Q: A phenylalanine juts from a helical site on the target, GH13397 from Drosophila grimshawi. How does this 67-residue minibinder sit against it?

Target: MGKCRTAKQTRKRPTSAQQNIDHIARLETLIKEKDQLVDELMALTEQPCKKNDDEQDSTQFFETNLNNIIDIGIKLSIKLTEITSHMEKRMQTIKSMQDQLEEMHKDSYRKTCTVCLSETSFLGKHRLVCLPCGHIYGKNCIVHWLEQQKNCPQCRKPSRVNQVRNLIFPK

Starting binder: MRRRRRRRDREDREERLVRRVKRRRNDFQEKFADLLEELRKRARHDGFSPEEVLRMLANMFRGFVRL

Computed backbone of the complex, before any changes:
């Protein structure tokens, strides 16, 4: 089925964990660039205003500063769009990672005995049973435990082998 | 049960953060476009003080220093 996972797939499909790391690094870069643009803009808007009657110098100074401010404002607008687009990509990557972990956790929880950490089955020696305290184990594991330690492994309440109950599930 | 609630709460928080940042981006872009249009109109019809224009720009951008 999926057994040819050689180098032919590596060129472009990074793992979800690698994608999240790349997104964080890219966001940090974009935010630093945004902060630089904001700093340049504030410096231009906080320069002392010239009050002189040299019309040529005053007009050229004003027009240059205004054009620079407008240009930086446009660049800042573009950068903000890049940042939010990347934040959305990161959020989707995180959701994908969480979905993968949830599927792995469901499989592990449903199939693993808490005493021996081996898989349980629906029937047979390792089927799910419970103690009067409500804790659930594989049958063989909890019977072996109770023969030596007459208590629940998780909560330590006294328990005996004849108190082990099969779990009955609705059809 | 408790694990499902914690997971949903974390997802909701991240979505709210993204929406909040997008709203601030949209507000900046809208206000900047409005200011540019006002400047264009005034430049065509009457002069105005360079100091006032720079002050208007500084006030607008101070709200976006740390997005």
């Amino acid at each position: 089925m999926g057994k040819c996972r050689t180098a032919k797939q590596t060129r472009k499909r990074p793992t979800s964990a690698q994608q999240n790391i790349d997104h964080i690094a890219r966001l940090e870069t974009l935010i630093k660039e945004k902060d630089q643009l904001v700093d340049e803009l504030m410096a231009l808007t906080e320069q002392p205003c010239k009050k002189n009657d040299d019309e040529q110098d005053s007009t050229q100074f004003f027009e240059t500063n205004l054009n620079n401010i407008i240009d930086i404002g446009i660049k800042l607008s573009i950068k903000l769009t890049e940042i939010t687009s990347h934040m959305e990509k990161r959020m989707q990557t995180i959701k994908s990672m969480q979905d993968q972990l949830e599927e792995m956790h469901k499989d592990s929880y449903r199939k693993t005995c808490t005493v021996c950490l081996s898989e349980t089955s629906f029937l047979g020696k390792h089927r799910l049973v419970c103690l009067p305290c409500g804790h659930i184990y594989g049958k063989n594991c909890i019977v072996h435990w109770l023969e030596q330690q007459k208590n629940c492994p998780q909560c330590r309440k006294p328990s005996r082998v004849n108190q082990v109950r099969n779990l009955i599930f609705p059809k | 049960m408790r694990r499902r609630r914690r997971r949903r709460d974390r997802e909701d928080r991240e979505e709210r953060l993204v929406r909040r940042v997008k709203r601030r981006r949209n507000d900046f872009q809208e206000k900047f476009a409005d200011l540019l249009e006002e400047l264009r109109k005034r430049a065509r019809h009457d002069g105005f003080s360079p100091e006032e224009v720079l002050r208007m720009l500084a006030n607008m951008f101070r709200g976006f220093v740390r997005l």

A: All structures and binding changes here come from computational prediction, not measurement. That residue, target Phe62, meets Pro50 and Val53 of the binder's second helix. The binder's first helix lies along the target from Ile70 to Glu102. Each variant is built on, and compared with, the best design so far, the incumbent.

Q: Are M1S, F28M and A43F worth making together?

A: Probably not; binding is predicted to fall. Binder Phe28 originally rests on target Leu76, Ser77 and Leu80, while binder Met1 and Ala43 have no stable partners. The variant cannot be placed reliably, and no single substitution can be blamed from this alone.

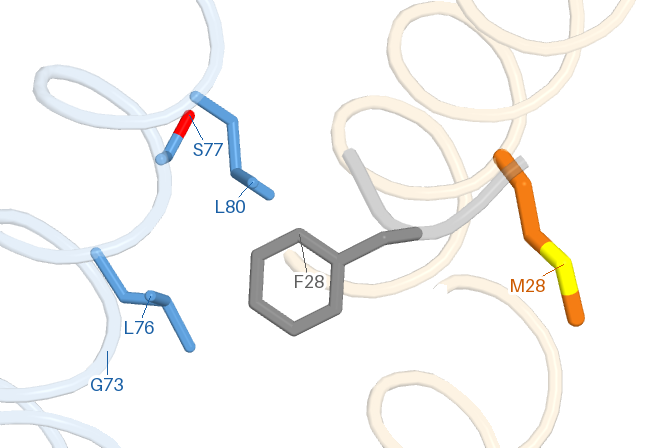
F28M laid onto the earlier pose, with the old side chain gray, the new one orange, and target Leu76, Ser77 and Leu80 blue. The close-ups each come from a single predicted structure, whose polar contacts are dashed; a bond that most other predictions lack is treated as absent in the text.

Q: How should a variant with E14V, F61E and V65Y rank against the incumbent?

A: Below it in predicted binding. Binder Glu14, Phe61 and Val65 start against target Ile94, Leu41 and Val38, respectively. Their replacements' positions are uncertain, though a charge beside that leucine may be part of the cost.

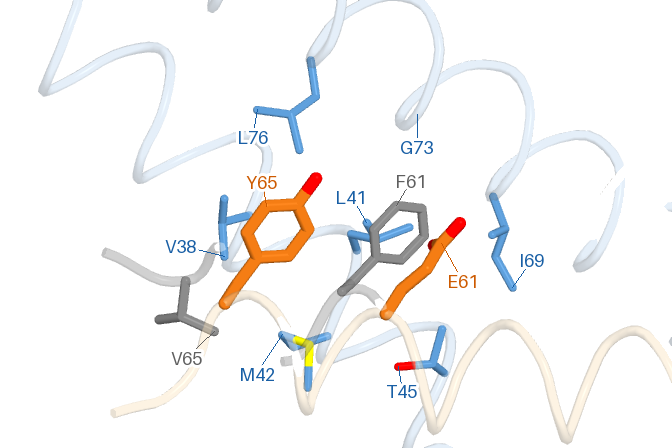
F61E and V65Y laid onto the earlier pose, near target Val38, Leu41 and Ile69.

Q: Is E14P with K22E likely to strengthen binding?

A: No, the pair is predicted to weaken it, leaving no clear pose. Binder Lys22 forms a salt bridge with target Glu88, which glutamate could repel. Proline may also distort the binder helix where it meets target Ile94.

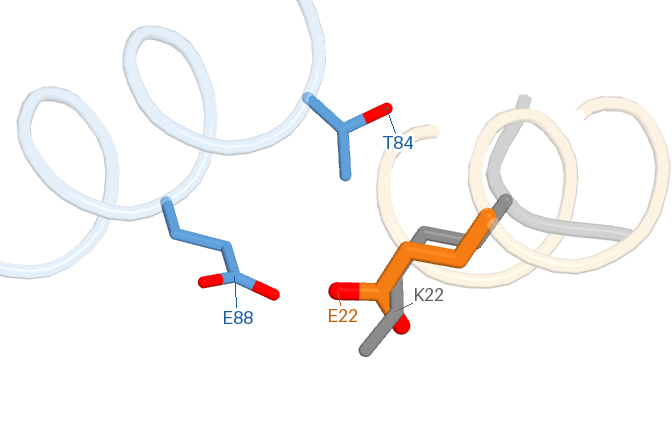
K22E beside target Thr84 and Glu88.

Q: Would F28M alone hurt binding?

A: Yes, it's predicted to hurt. The methionine variant has no dependable placement, suggesting that a flat, rigid ring covers target Leu76, Ser77 and Leu80 better than a flexible chain does.

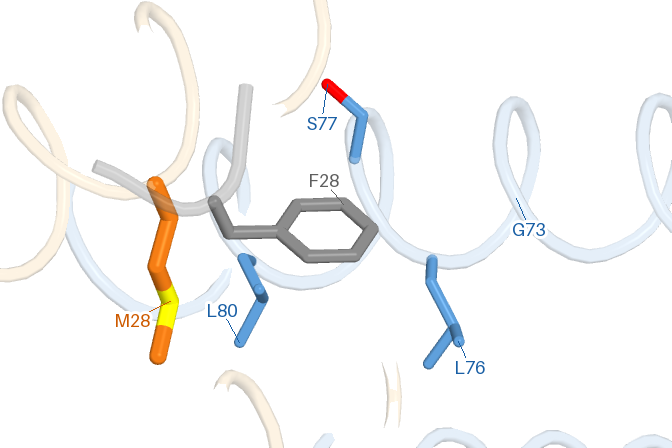
F28M among target Gly73, Leu76, Ser77 and Leu80.

Q: True or false: Q29H with F32T would cost some binding.

A: True, a loss is predicted. Binder Gln29 hydrogen-bonds to target Ser77 and Thr81, and binder Phe32 covers target Ile70, Gly73 and Ile74. The new arrangement is unresolved, but histidine may miss those bonds and threonine may be too small for that patch.

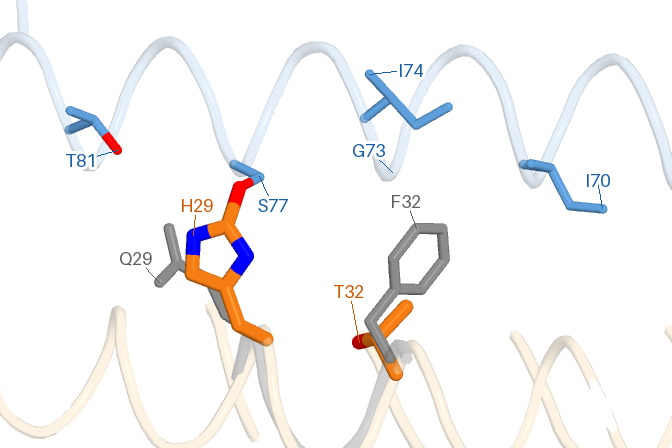
Q29H and F32T facing target Ile70, Gly73, Ser77 and Thr81.

Q: Should Q29S with P50M enhance or reduce affinity?

A: It is expected to reduce it, so the starting design stays. No trustworthy pose emerges. Serine may fall short of target Ser77 and Thr81, while methionine may fit target Phe62 less well than compact proline.

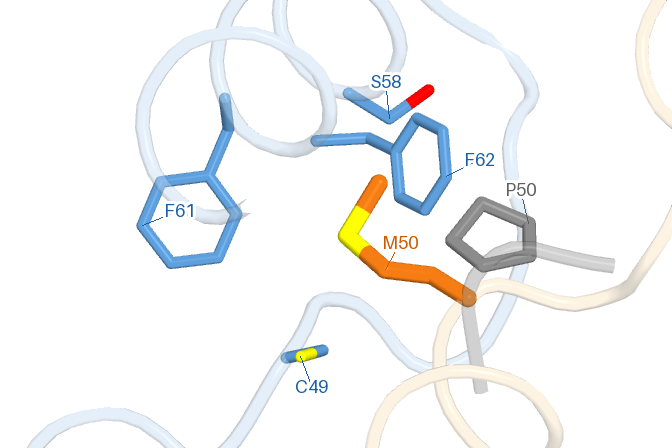
P50M near target Phe61 and Phe62.

Q: What about E11Q with V18Y? Worth it?

A: Probably, yes. A gain in binding is predicted, and both carry forward. Binder Gln11 hydrogen-bonds to target Gln98, which glutamate only grazes. Binder Tyr18 keeps valine's contacts with target Met87 and Met91 and also reaches Thr84 and Glu88, although binder Lys22 loses its hold there. Either substitution could supply the gain.

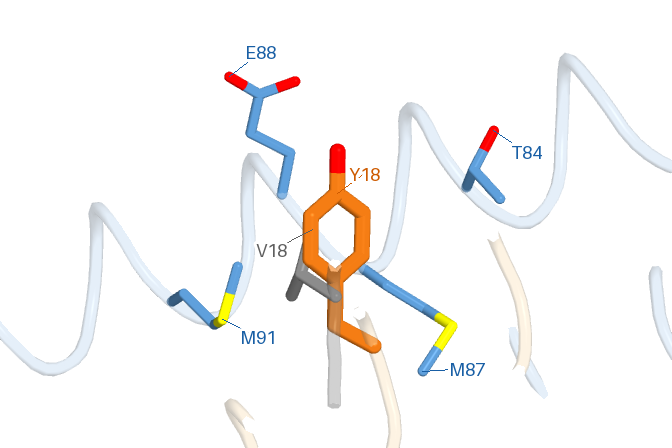
V18Y against target Thr84, Met87, Glu88 and Met91.

Q: Where does a variant with F32M, P50L and R66G rank?

A: Far below the incumbent in predicted binding, with no settled pose. It alters the ring on target Ile70, Gly73 and Ile74 and the proline on target Phe62, and removes binder Arg66's salt bridges to target Asp35 and Asp39. Any of these could matter.

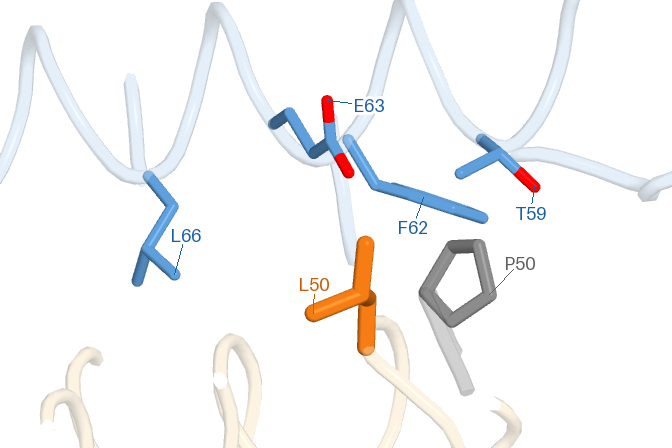
P50L near target Thr59, Phe62 and Leu66.

Q: Is M1S by itself likely to strengthen binding?

A: No, it is predicted to be neutral. Neither residue at this end of the binder engages the target steadily, and the incumbent keeps methionine.

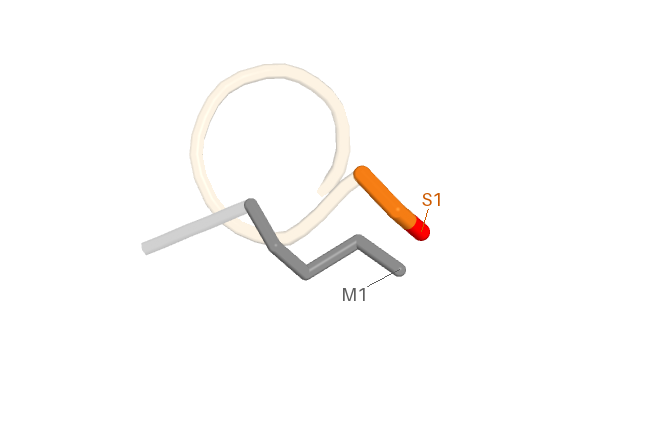
M1S, with no target residue close enough to draw.

Q: Would Q11F, Y18I and R25E hurt how the binder sticks?

A: Yes, they're predicted to hurt badly, and the pose becomes uncertain. Phenylalanine cannot keep the hydrogen bond to target Gln98, and isoleucine has less reach than tyrosine. Binder Arg25, which lies on target Leu80 and bonds to Thr84, becomes shorter and oppositely charged. Their effects cannot be separated here.

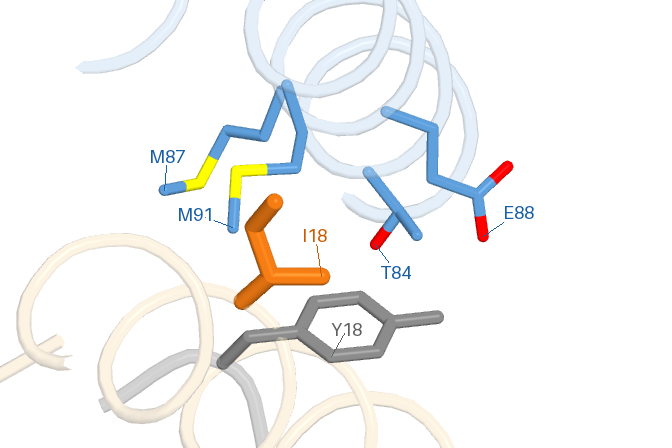
Y18I beside target Thr84, Met87, Glu88 and Met91.

Q: True or false: V21M, L39A and F48L together would cost binding.

A: False; predicted binding improves, making this the incumbent. The pose shifts, and binder residue 21 moves from target Met87 to Ile83. Binder residue 39 gives up glancing contact with target Leu66 and Ile70, and binder residue 48 leaves target Phe62. Elsewhere, binder Arg25 gains target Thr81. These mixed changes do not clearly explain the improvement.

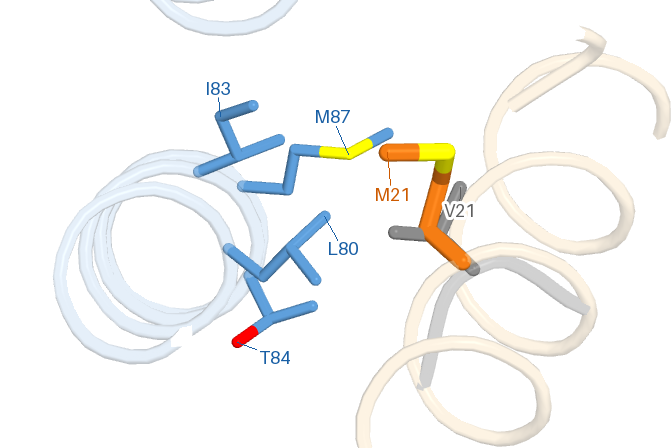
V21M near target Ile83 and Met87.

Q: Is R25N expected to enhance or reduce affinity?

A: It is expected to reduce it sharply. Binder Arg25 stretches over target Leu80 and Thr81 and hydrogen-bonds to Thr84. Asparagine yields no reliable placement, plausibly because it is too short to provide both packing and bonding.

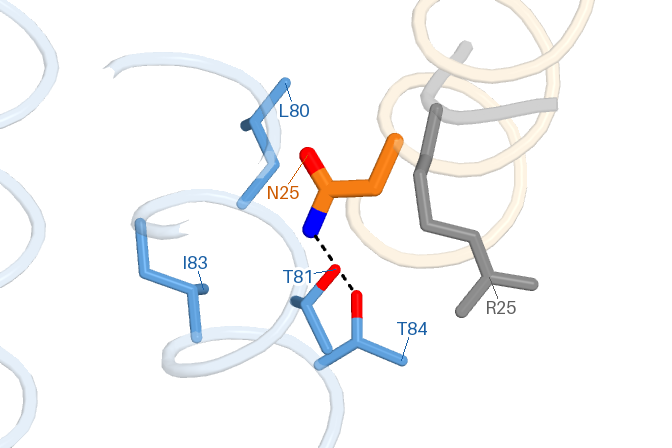
R25N facing target Leu80, Thr81 and Thr84.

Q: Is A43F worth making on its own?

A: Probably, yes. A large gain in binding is predicted, and it is kept. Where alanine has no steady partner, binder Phe43 presses against target Thr59 and Phe62, apparently extending the nonpolar interface. Binder Phe32 also regains target Ile70 and Ile74, though some contacts elsewhere lapse. The earlier loss alongside M1S and F28M is thus a poor guide to this substitution.

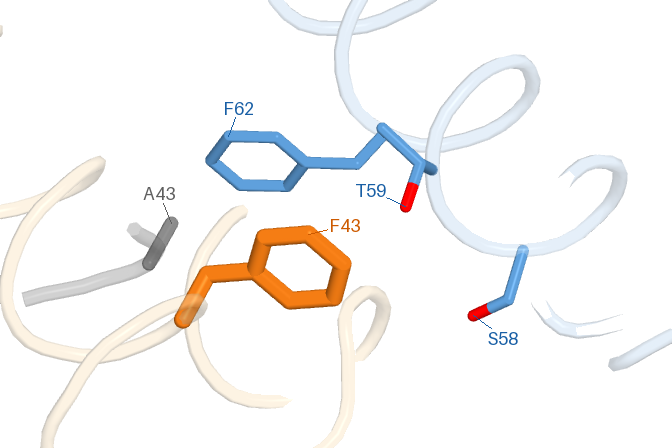
A43F beside target Ser58, Thr59 and Phe62.

Q: How should F61I rank against that incumbent?

A: Above it in predicted binding, so it carries forward. Binder Phe61 touches target Leu41, Ile69 and Gly73, whereas isoleucine keeps only Leu41. The smaller nonpolar side chain may let other parts settle: binder Phe28 regains target Leu80, and binder Glu14 forms a salt bridge with target Arg90.

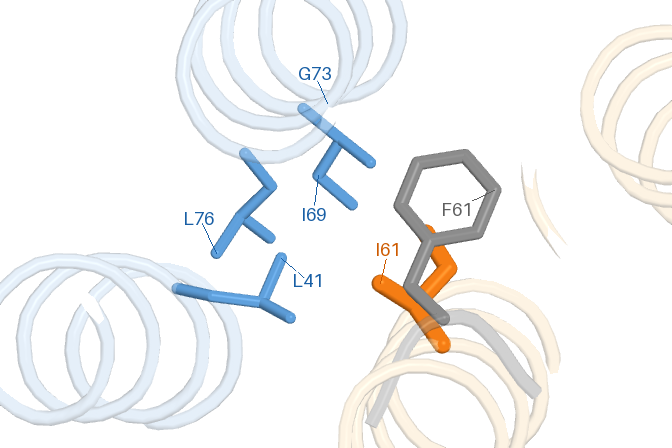
F61I among target Leu41, Ile69 and Gly73.

Q: Is R25Q with N59P likely to strengthen binding?

A: No, weaker binding is predicted. Binder Gln25 still meets target Leu80 and hydrogen-bonds to Thr81 and Thr84, so its contacts hardly explain the drop. Binder Pro59 loses a faint touch on target Met42 and may strain the second helix, though arginine's missing charge could also matter.

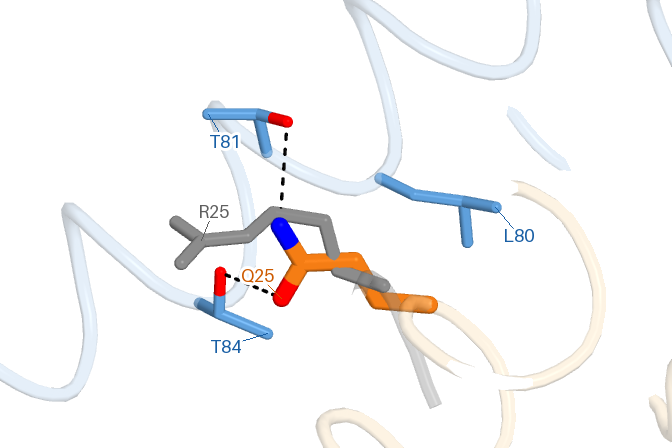
R25Q alongside target Leu80, Thr81 and Thr84.

Q: Would A39F, E51A and R62F hurt?

A: Yes, binding is predicted to suffer. Binder residue 39 only brushes target Phe62 either way. Binder Ala51 still touches target Cys49 but loses glutamate's hydrogen bond to its backbone and the contact with target Phe61. The binder's new Phe62 keeps target Val38 but not Met42. Those losses may add up.

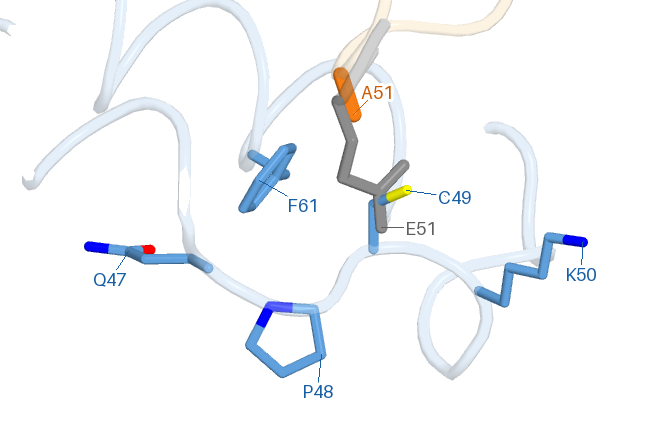
E51A near target Cys49 and Phe61.

Q: True or false: Y18F would cost binding.

A: False; binding is predicted to hold. Both rings cover target Thr84, Met87, Glu88 and Met91, so the hydroxyl seems dispensable. The incumbent keeps tyrosine.

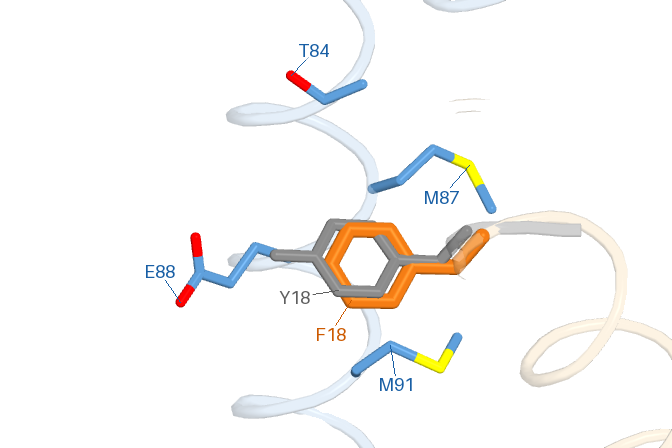
Y18F against target Thr84, Met87, Glu88 and Met91.

Q: Is E15P affinity-enhancing or affinity-reducing?

A: It is expected to be neither, and is not adopted. Binder Glu15 leans on target Met91, which proline only skims, while binder Met21 picks up target Ile83. This helical position appears to tolerate proline.

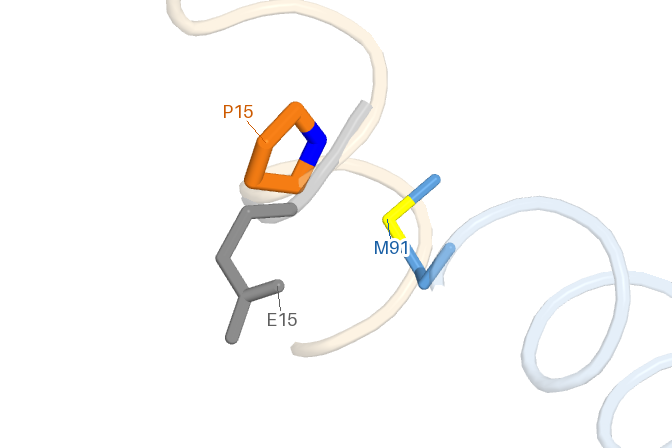
E15P beside target Met91.

Q: Is Y18Q with M21L worth it?

A: Not for binding; no change is expected. Binder Gln18 keeps target Met87 and Met91 but drops Thr84 and Glu88. Binder Leu21 sits against target Ile83 and Met87, which methionine only grazes in the incumbent. The substitutions may offset each other, or the ring may be unnecessary.

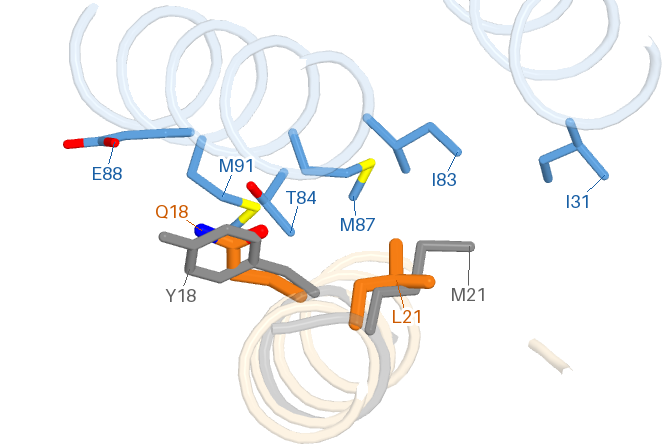
Y18Q and M21L near target Ile83, Met87 and Met91.

Q: Which design comes out best overall?

A: The one carrying E11Q, V18Y, V21M, L39A, A43F, F48L and F61I. It has a confidently modelled interface and is predicted to bind far better than the start.

Its sequence: MRRRRRRRDRQDREERLYRRMKRRRNDFQEKFADLLEEARKRFRHDGLSPEEVLRMLANMIRGFVRL

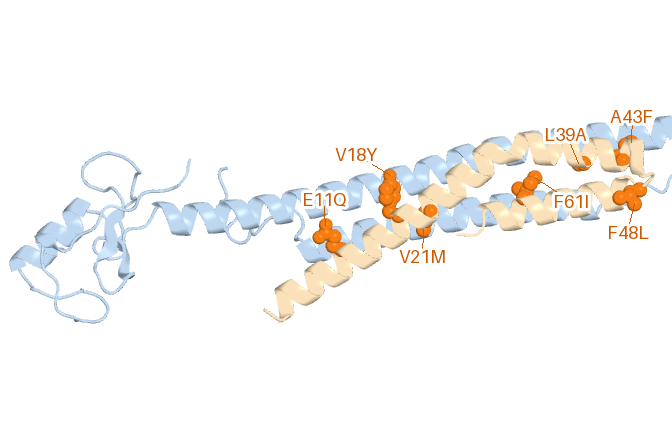
The final complex, with the target pale blue, the binder pale orange and side chains that differ from the start as orange spheres.

Q: So what does this target want from a binder?

A: The predictions favor a long nonpolar face supported by hydrogen bonds. Around target Phe62, they favor an aromatic ring at binder position 43, with binder Pro50, Val53 and Leu54 sharing that patch. Near target Leu80 and Thr84, they favor the ring of binder Phe28 and the long, hydrogen-bonding Arg25. Against target Leu41, isoleucine fares better than phenylalanine at binder position 61.

Support is less direct for binder Gln29 bonding to target Ser77 and Thr81, binder Phe32 covering target Ile70 and Gly73, and binder Gln11 reaching target Gln98, because these change only in combinations. Binder position 18, over target Met87 and Met91, accepts tyrosine or phenylalanine, and even glutamine when paired with M21L.

The predictions argue most clearly against asparagine at binder position 25 and methionine at 28. More tentatively, they disfavor acidic residues at binder positions 22, 25 and 61, and replacing the binder's Gln29, Phe32 or Pro50.